The binder, a nanobody, covers a patch on the ribonuclease P protein component of Fusibacter where exposed aromatic and aliphatic side chains lie beside a cluster of lysines and arginines.

Target sequence: MTFESLKKPSEFSKVYKRGKSFADKNIVVYYMPNHLNITRIGFSISKKVGNSVVRNRTRRLIRESFRTTFEGFDGYDLIFVARVRSNQADYHEIKRSLKYIFKRINIS

Starting nanobody: QVQLQESGGGLVQAGGSLRLSCAASGTIFRFANTGWYRQAPGKERELVASIDLFGDTDYADSVKGRFTISRDNAKNTVYLQMNSLKPEDTAVYYCAVEDMISVSSGNDLDYWGQGTQVTVSS

Co-folded model of the target and the binder:
């Protein structure tokens, strides 16, 4: 699946302020229609998750789990917020988190 | 452009209290991970307290129970309440906020204030 990045602070703020969210123990997903026929994604990863190596690993696991597992998010902006517990999660746990979350929000 | 302005520093006797404020323009503290850091002369800058977009806080062990971070979203301001101050708390205190775009892309940059001096006399 292909997607683009959110690139402006106003794009993040709009999703946080106007969008909906759903979470499990590892990840919060914020989401909102964008009217662009493309998928755009962003990440928020607190320094409480770990150092830069840990945070980059966490971001990569979420990004790759999303890219390889899902399709059909065109028209949505999504923000993946890593919760502190995600620093203990491997690829399979992150993938399971995303499957659970997206089943519940039912946009794909 | 993001600008951060700290205030509330000064000279205080041991056991006293100060409240630091950090007002922001060009970003919104409600949606960003924010923290207070301090640096004493000849020492590395260290995290003192942080608050995330969920309102969850974290503290350095040396200040737990004495310092409290809080956020006023209406004023776009973050505070550090410092009680039971000790001479070892003497430092320049800095406010910092994450750059959301850099964090999202994996570069993990922050914006920093100019700092405010806190001096605790014995």
């Amino acid at each position: 699946m292909t997607f683009e990045s959110l690139k402006k602070p106003s794009e993040f703020s709009k999703v946080y302020k106007r969008g909906k969210s759903f979470a499990d123990k590892n990840i919060v997903v914020y989401y909102m229609p964008n009217h662009l026929n493309i998928t755009r994604i962003g990440f928020s990863i607190s320094k409480k998750v770990g150092n830069s190596v840990v945070r980059n690993r966490t971001r990569r696991l979420i990004r790759e789990s999303f890219r390889t597992t899902f399709e059909g998010f065109d028209g949505y902006d999504l923000i993946f917020v890593a919760r502190v517990r995600s620093n203990q999660a491997d690829y399979h746990e992150i993938k399971r988190s995303l499957k659970y979350i997206f089943k519940r929000i039912n946009i794909s | 452009q993001v600008q951060l302005q700290e205030s509330g520093g000064g000279l205080v006797q041991a056991g006293g209290s100060l409240r630091l404020s950090c007002a922001a323009s060009g970003t919104i503290f409600r949606f960003a991970n924010t923290g207070w850091y301090r640096q004493a002369p000849g020492k590395e800058r260290e995290l003192v307290a942080s608050i995330d977009l969920f309102g969850d806080t974290d503290y350095a062990d040396s200040v737990k129970g004495r310092f409290t971070i809080s956020r006023d979203n209406a004023k776009n301001t973050v505070y550090l309440q410092m009680n039971s101050l000790k001479p070892e708390d003497t430092a320049v205190y800095y406010c910092a906020v994450e750059d959301m775009i850099s964090v999202s892309s994996g570069n993990d940059l922050d914006y920093w204030g100019q700092g405010t001096q806190v001096t605790v006399s014995s």

Residues are numbered sequentially along each chain, not by an antibody scheme. All structures and effects described here are computed predictions, plausible but untested by experiment.

On the target, a helix presents P9, F12, S13, Y16 and K17, while strands contribute V28, Y30, F43, S44 and V81. A loop carrying I45 and S46 leads into the basic K47, K48 and R55, and another loop carries R83. The starting nanobody is the first baseline, and each mutant is built on the best design so far.

## Mutant 1: N33D, F54S

The binder's N33, in CDR1, rests against the target's S46, and F54, in CDR2, covers V28 and V81. The mutant's predicted affinity is far lower than the baseline's.

The model finds no reliable placement for it. Serine gives up a hydrophobic surface and aspartate brings a charge to the interface, but either change could be responsible. Both are dropped.

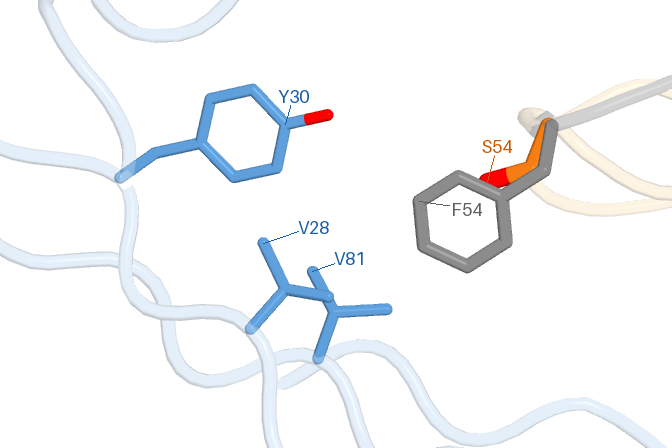
F54S near the target's V28, Y30 and V81, with the mutant laid onto the baseline pose, the old side chain gray, the new one orange and target residues blue. Here and below, any dashes link polar atoms that lie close in one sampled model; a bond that most other predictions lack is treated as absent in the text.

## Mutant 2: S104A, S105A

In CDR3, S104 lies against the target's F12 and F43 and hydrogen-bonds to the F43 backbone, while S105 only grazes R59. Introduced into the baseline, the pair produces a predicted gain in binding.

The pose shifts, putting A104 against F12 and S44, and A105 against P9 and F12. The binder's N33 and E98 gain hydrogen bonds to S46, and D56 pairs with R83. Meanwhile D52 loses its salt bridge to K48, F31 leaves S13 and I101 leaves K7. Methyl groups probably suit the nonpolar P9 and F12 better than hydroxyls do, though the new pose may matter as much. This becomes the baseline.

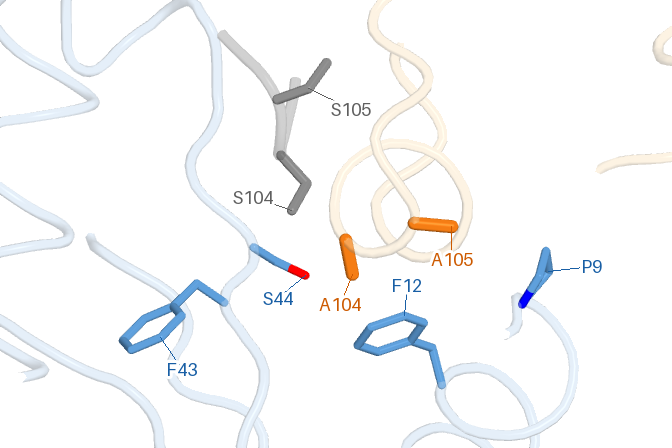
S104A and S105A beside the target's P9, F12, F43 and S44, with the old binder laid onto the new pose.

## Mutant 3: F31L, I101V

The binder's F31, in CDR1, leans on the target's Y16 and K17, and I101, in CDR3, on F12, S13 and Y16. Modelled in complex with the target, this mutant appears to be a much weaker binder.

L31 keeps Y16 but loses K17, and V101 trades F12 for P9. A new salt bridge from the binder's D108 to R55 does not compensate. The smaller side chains may cover the helix less well. Neither is kept.

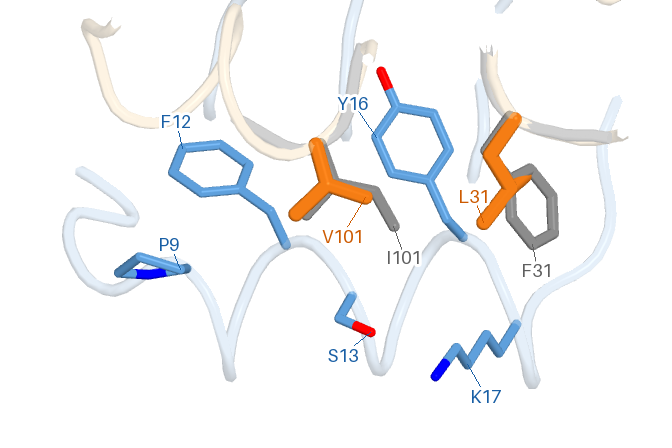
I101V and F31L against the target's P9, F12, S13, Y16 and K17.

## Mutant 4: F31I, A104L

F31 contacts the target's Y16 and K17, and A104 sits against F12 and S44. The mutant's engagement with the target likely fades sharply.

No dependable pose emerges. Leucine may be too large for the space between helix and strand, or isoleucine may be a poor substitute for a flat ring. The baseline stands.

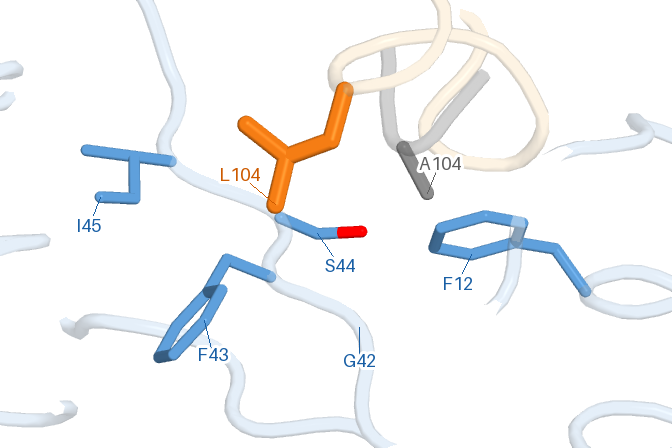
A104L among the target's F12, G42, F43, S44 and I45.

## Mutant 5: I28D

The binder's I28, in CDR1, is at the rim, just brushing the target's K17. If the binder takes on I28D, its engagement is predicted to be enhanced.

D28 also only brushes K17, so direct contacts do not explain the gain. An acid near this basic surface may help through longer-range attraction. I28D joins the baseline.

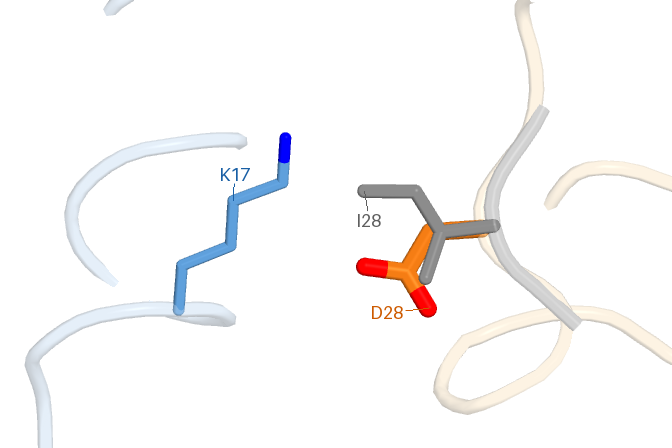
I28D near the target's K17.

## Mutant 6: E98R, D108L

In CDR3, E98 hydrogen-bonds to the target's S46 and the K47 backbone, and D108 makes a backbone hydrogen bond with K47. Computed affinity is far below the baseline's.

The model cannot place the mutant with confidence. Removing two acids and adding an arginine beside K47, K48 and R55 plausibly turns attraction into repulsion. Both changes are discarded.

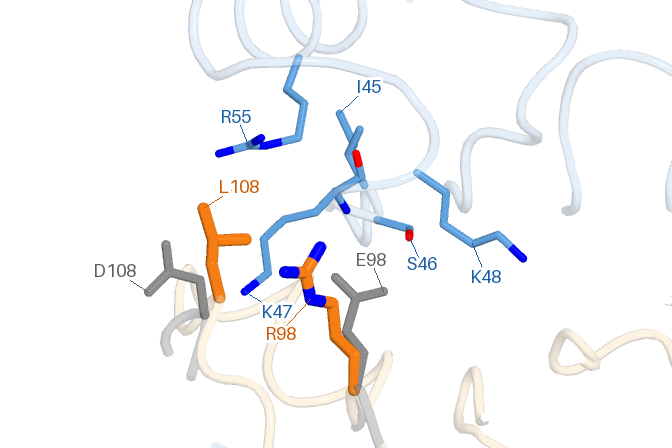
E98R and D108L near the target's S46, K47, K48 and R55, with the mutant laid onto the baseline pose.

## Mutant 7: I101L

The binder's I101 sits on the target's F12, S13 and Y16. Placed in the baseline, I101L produces a large predicted loss in binding.

L101 retains S13 and Y16 but not F12. The binder's A105 also loses F12, while V103 picks up I45. Leucine and isoleucine differ in branching, not size, so shape probably matters here beyond hydrophobicity. I101 stays.

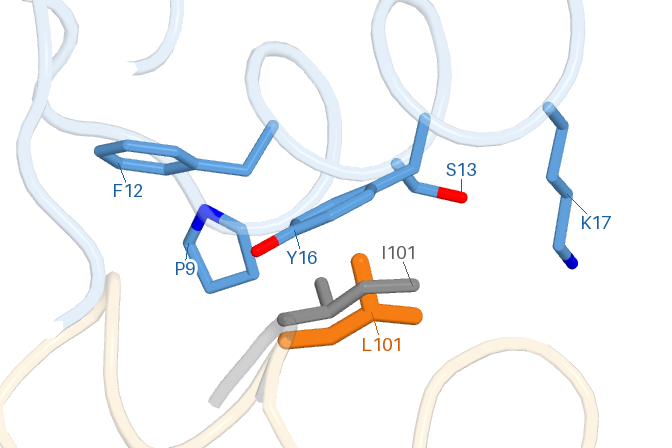
I101L beside the target's P9, F12, S13, Y16 and K17.

## Mutant 8: I101W, D108L

I101 meets the target's F12, S13 and Y16, and D108 has its backbone hydrogen bond with K47. In the modelled complex, the mutant looks like a far weaker binder.

W101 spreads along the helix from P9 to K17, while L108 loses the hydrogen bond and hardly reaches K47 or R55. Wider contact need not mean a better fit, although the lost acid could also account for the result. Neither change is retained.

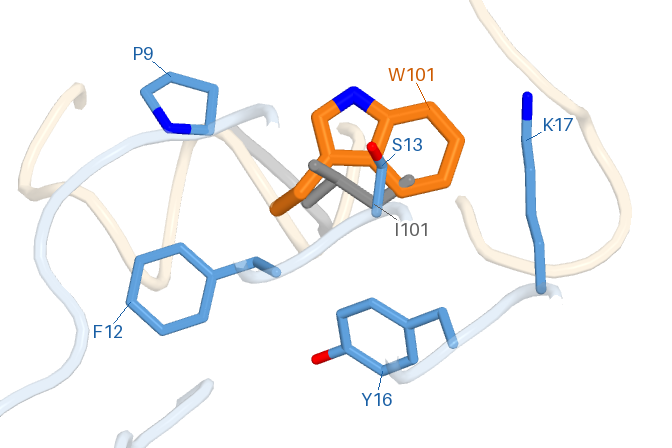
I101W along the target's P9, F12, S13, Y16 and K17.

## Mutant 9: D56Y

The binder's D56, in CDR2, forms a salt bridge with the target's R83. The mutant's engagement likely remains steady.

Y56 makes little contact with R83, but the binder's D52 takes over the salt bridge, which may explain the tolerance. F31 and L53 gain Y30, while F54 loses V81 and A104 loses S44. The baseline keeps D56.

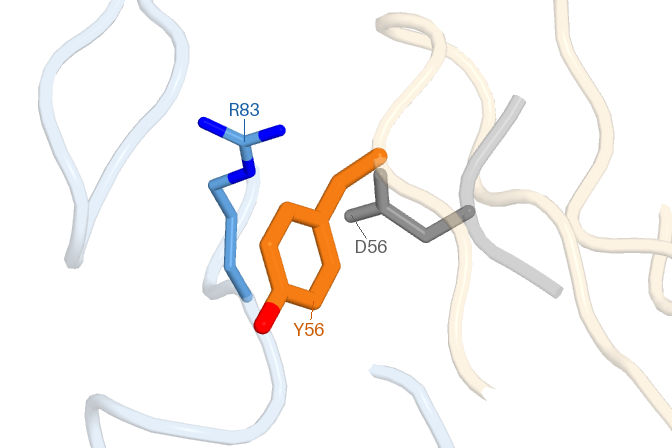
D56Y next to the target's R83.

## Mutant 10: D56F, D110S

D56 pairs with the target's R83, and D110, in CDR3, with K47. If the binder takes on both changes, its engagement will likely be impaired.

F56 and S110 scarcely reach those partners. D52 again steps in at R83, L53 gains Y30, and F54 exchanges V81 for A23. Since an aromatic at 56 is tolerated in mutant 9, the lost salt bridge to K47 is the likelier cause, though it is not tested alone. The baseline is unchanged.

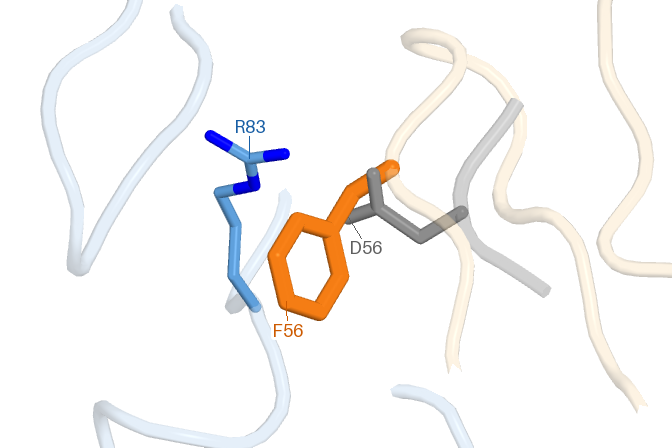
D56F next to the target's R83.

## Mutant 11: F54T, A105L

F54 covers the target's V28 and V81, and A105 touches P9 and F12. Predicted affinity is similar to the baseline's.

T54 instead lies against R83 and hydrogen-bonds to it, while L105 keeps P9 and F12. The binder's D52 pairs with R83, F31 and L53 gain Y30, and I101 loses F12. New contacts may offset the missing ring, so an aromatic at 54 seems dispensable in this combination. Neither change is adopted.

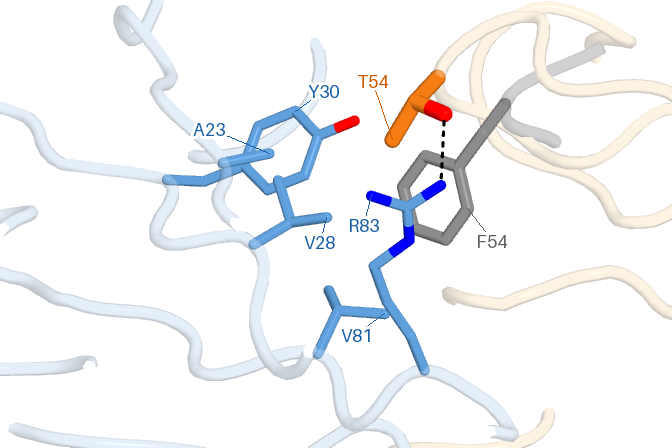
F54T near the target's A23, V28, Y30, V81 and R83.

## Mutant 12: I101T, D110T

I101 rests on the target's F12, S13 and Y16, and D110 forms a salt bridge with K47. Added to the baseline, these changes produce a steep predicted loss in binding.

T101 loses F12, and T110 offers K47 only a neutral hydrogen bond. The binder's R30 also comes close to the like-charged K17. Poorer nonpolar packing and weaker charge pairing may both contribute. The mutant is set aside.

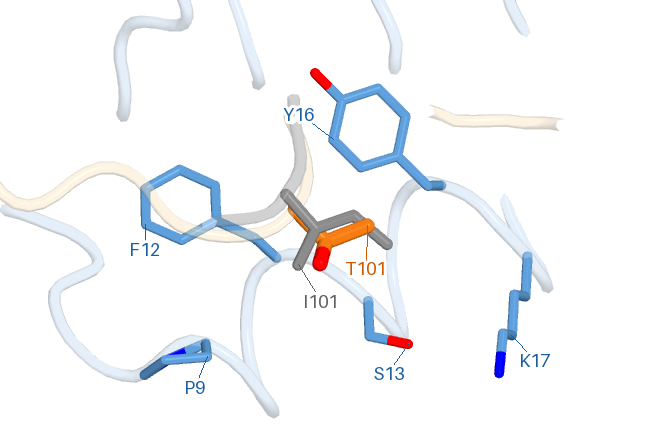
I101T beside the target's P9, F12, S13, Y16 and K17.

## Mutant 13: L53M, S102L

L53, in CDR2, only skims the target's Y16 and Y30, and S102, in CDR3, has no consistent contact. Modelled with the target, this mutant is seemingly a stronger binder.

M53 settles against Y16 and Y30, and L102 against P9. The binder's M100 gains I45, I101 exchanges F12 for P9, and R30 approaches K17. Flexible methionine suits aromatic rings and leucine suits proline, so added nonpolar contact probably drives the gain, with each change's share unknown. Both enter the baseline.

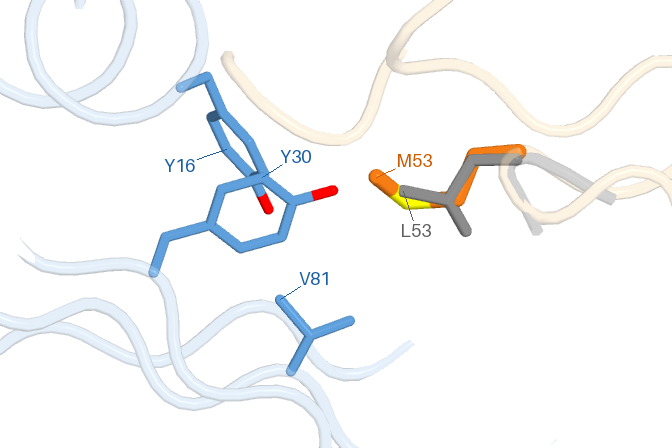
L53M near the target's Y16, Y30 and V81.

## Mutant 14: M100A, D108V

In CDR3, M100 lies along the target's S44, I45 and S46, with a backbone hydrogen bond to S44. D108 has its backbone bond with K47 and, in this baseline, a salt bridge with R55. The mutant's engagement likely weakens.

The backbone bonds survive and V108 leans on K47, but methionine's packing and the salt bridge disappear, and L102 leaves P9. The side chains thus seem to supply something the backbone cannot. Both changes are dropped.

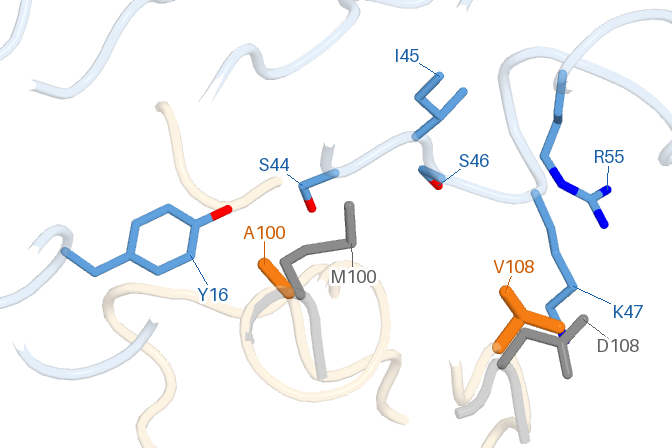
M100A and D108V near the target's Y16, S44, I45, S46, K47 and R55.

## Mutant 15: I101T, D108Y

I101 now contacts the target's P9, S13 and Y16, while D108 engages K47 and R55. With both changes, the binder's engagement is expected to be reduced.

T101 touches F12 and S13 but gives up P9 and Y16. Y108 keeps the backbone bond and rests on K47 without pairing with R55, and M100 loses I45. Either the more polar residue on the helix or the missing acid could explain the decline. The baseline holds.

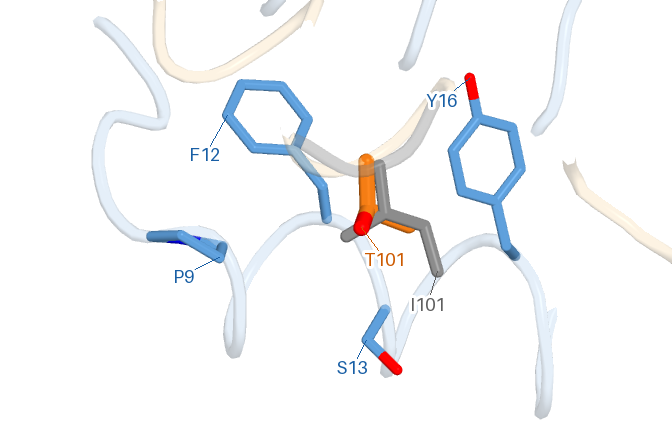
I101T beside the target's P9, F12, S13 and Y16.

## Mutant 16: M53K, A105V

M53 lies against the target's Y16 and Y30, and A105 against P9 and F12. Modelled affinity is much lower than the baseline's.

K53 leaves the tyrosines for V81, V105 adds K8 to its contacts, and L102 loses P9. Leucine at 105 is tolerated in mutant 11, which points toward the lysine, a positive charge facing a basic protein. Valine's branching or crowding of L102 could also matter. Neither change is kept.

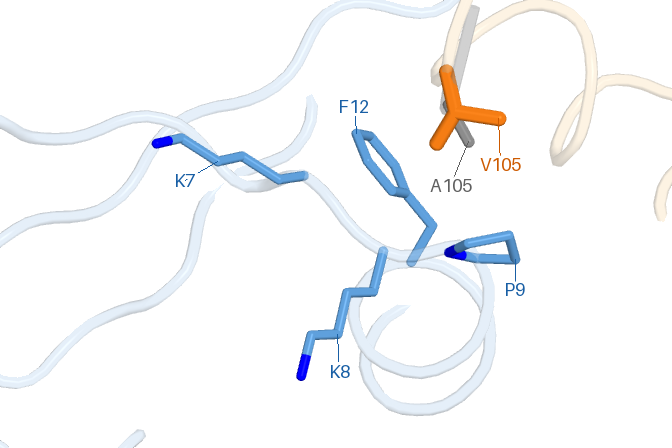
A105V near the target's K7, K8, P9 and F12.

## Mutant 17: D28Y, L102E

D28 sits at the fringe of the target's K17, and L102 rests on P9. Introduced into the baseline, the pair produces a large predicted loss in binding.

The model gives no trustworthy pose. Losing the rim acid, placing a charge against proline, or both may be responsible. The baseline is retained.

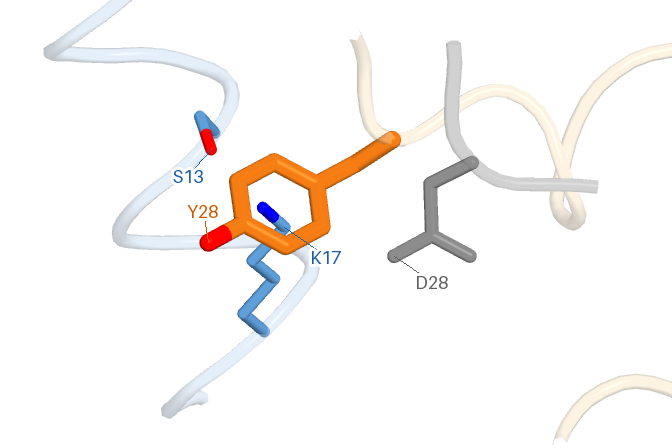
D28Y near the target's S13 and K17, with the mutant laid onto the baseline pose.

## What the target asks of a binder

The best design is mutant 13, carrying I28D, L53M, S102L, S104A and S105A. It is predicted to bind far better than the starting nanobody, with a confidently modelled interface.

Final nanobody: QVQLQESGGGLVQAGGSLRLSCAASGTDFRFANTGWYRQAPGKERELVASIDMFGDTDYADSVKGRFTISRDNAKNTVYLQMNSLKPEDTAVYYCAVEDMILVAAGNDLDYWGQGTQVTVSS

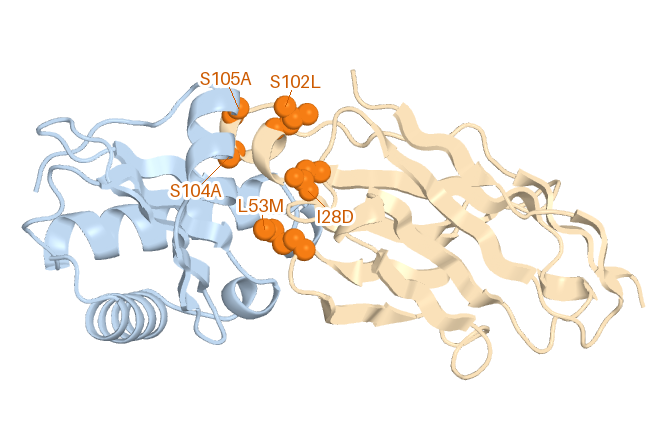
The whole final complex, with the target pale blue, the binder pale orange and side chains that differ from the start as orange spheres.

The predictions favor well-fitted nonpolar side chains over the target's P9, F12, Y16 and Y30: phenylalanine at binder position 31, methionine at 53, isoleucine at 101, leucine at 102 and alanines at 104 and 105. Position 101 seems especially sensitive to shape, since even leucine alone fares much worse. M100 extends the packing along the target's S44 to S46.

Around the target's S46, K47 and R55, the predictions favor polar and acidic partners: the binder's N33, E98, D108 and D110. Aspartate at 28 is favored over isoleucine despite making little contact. Positions 54 and 56 look more flexible, perhaps because D52 can take over at the target's R83.

The predictions argue against removing the CDR3 acids, adding positive charge at 53 or 98, replacing F31 or I101, enlarging A104, or putting a charge at 102. Most of these changes are seen only in pairs, so the broad pattern is firmer than the case against any one substitution.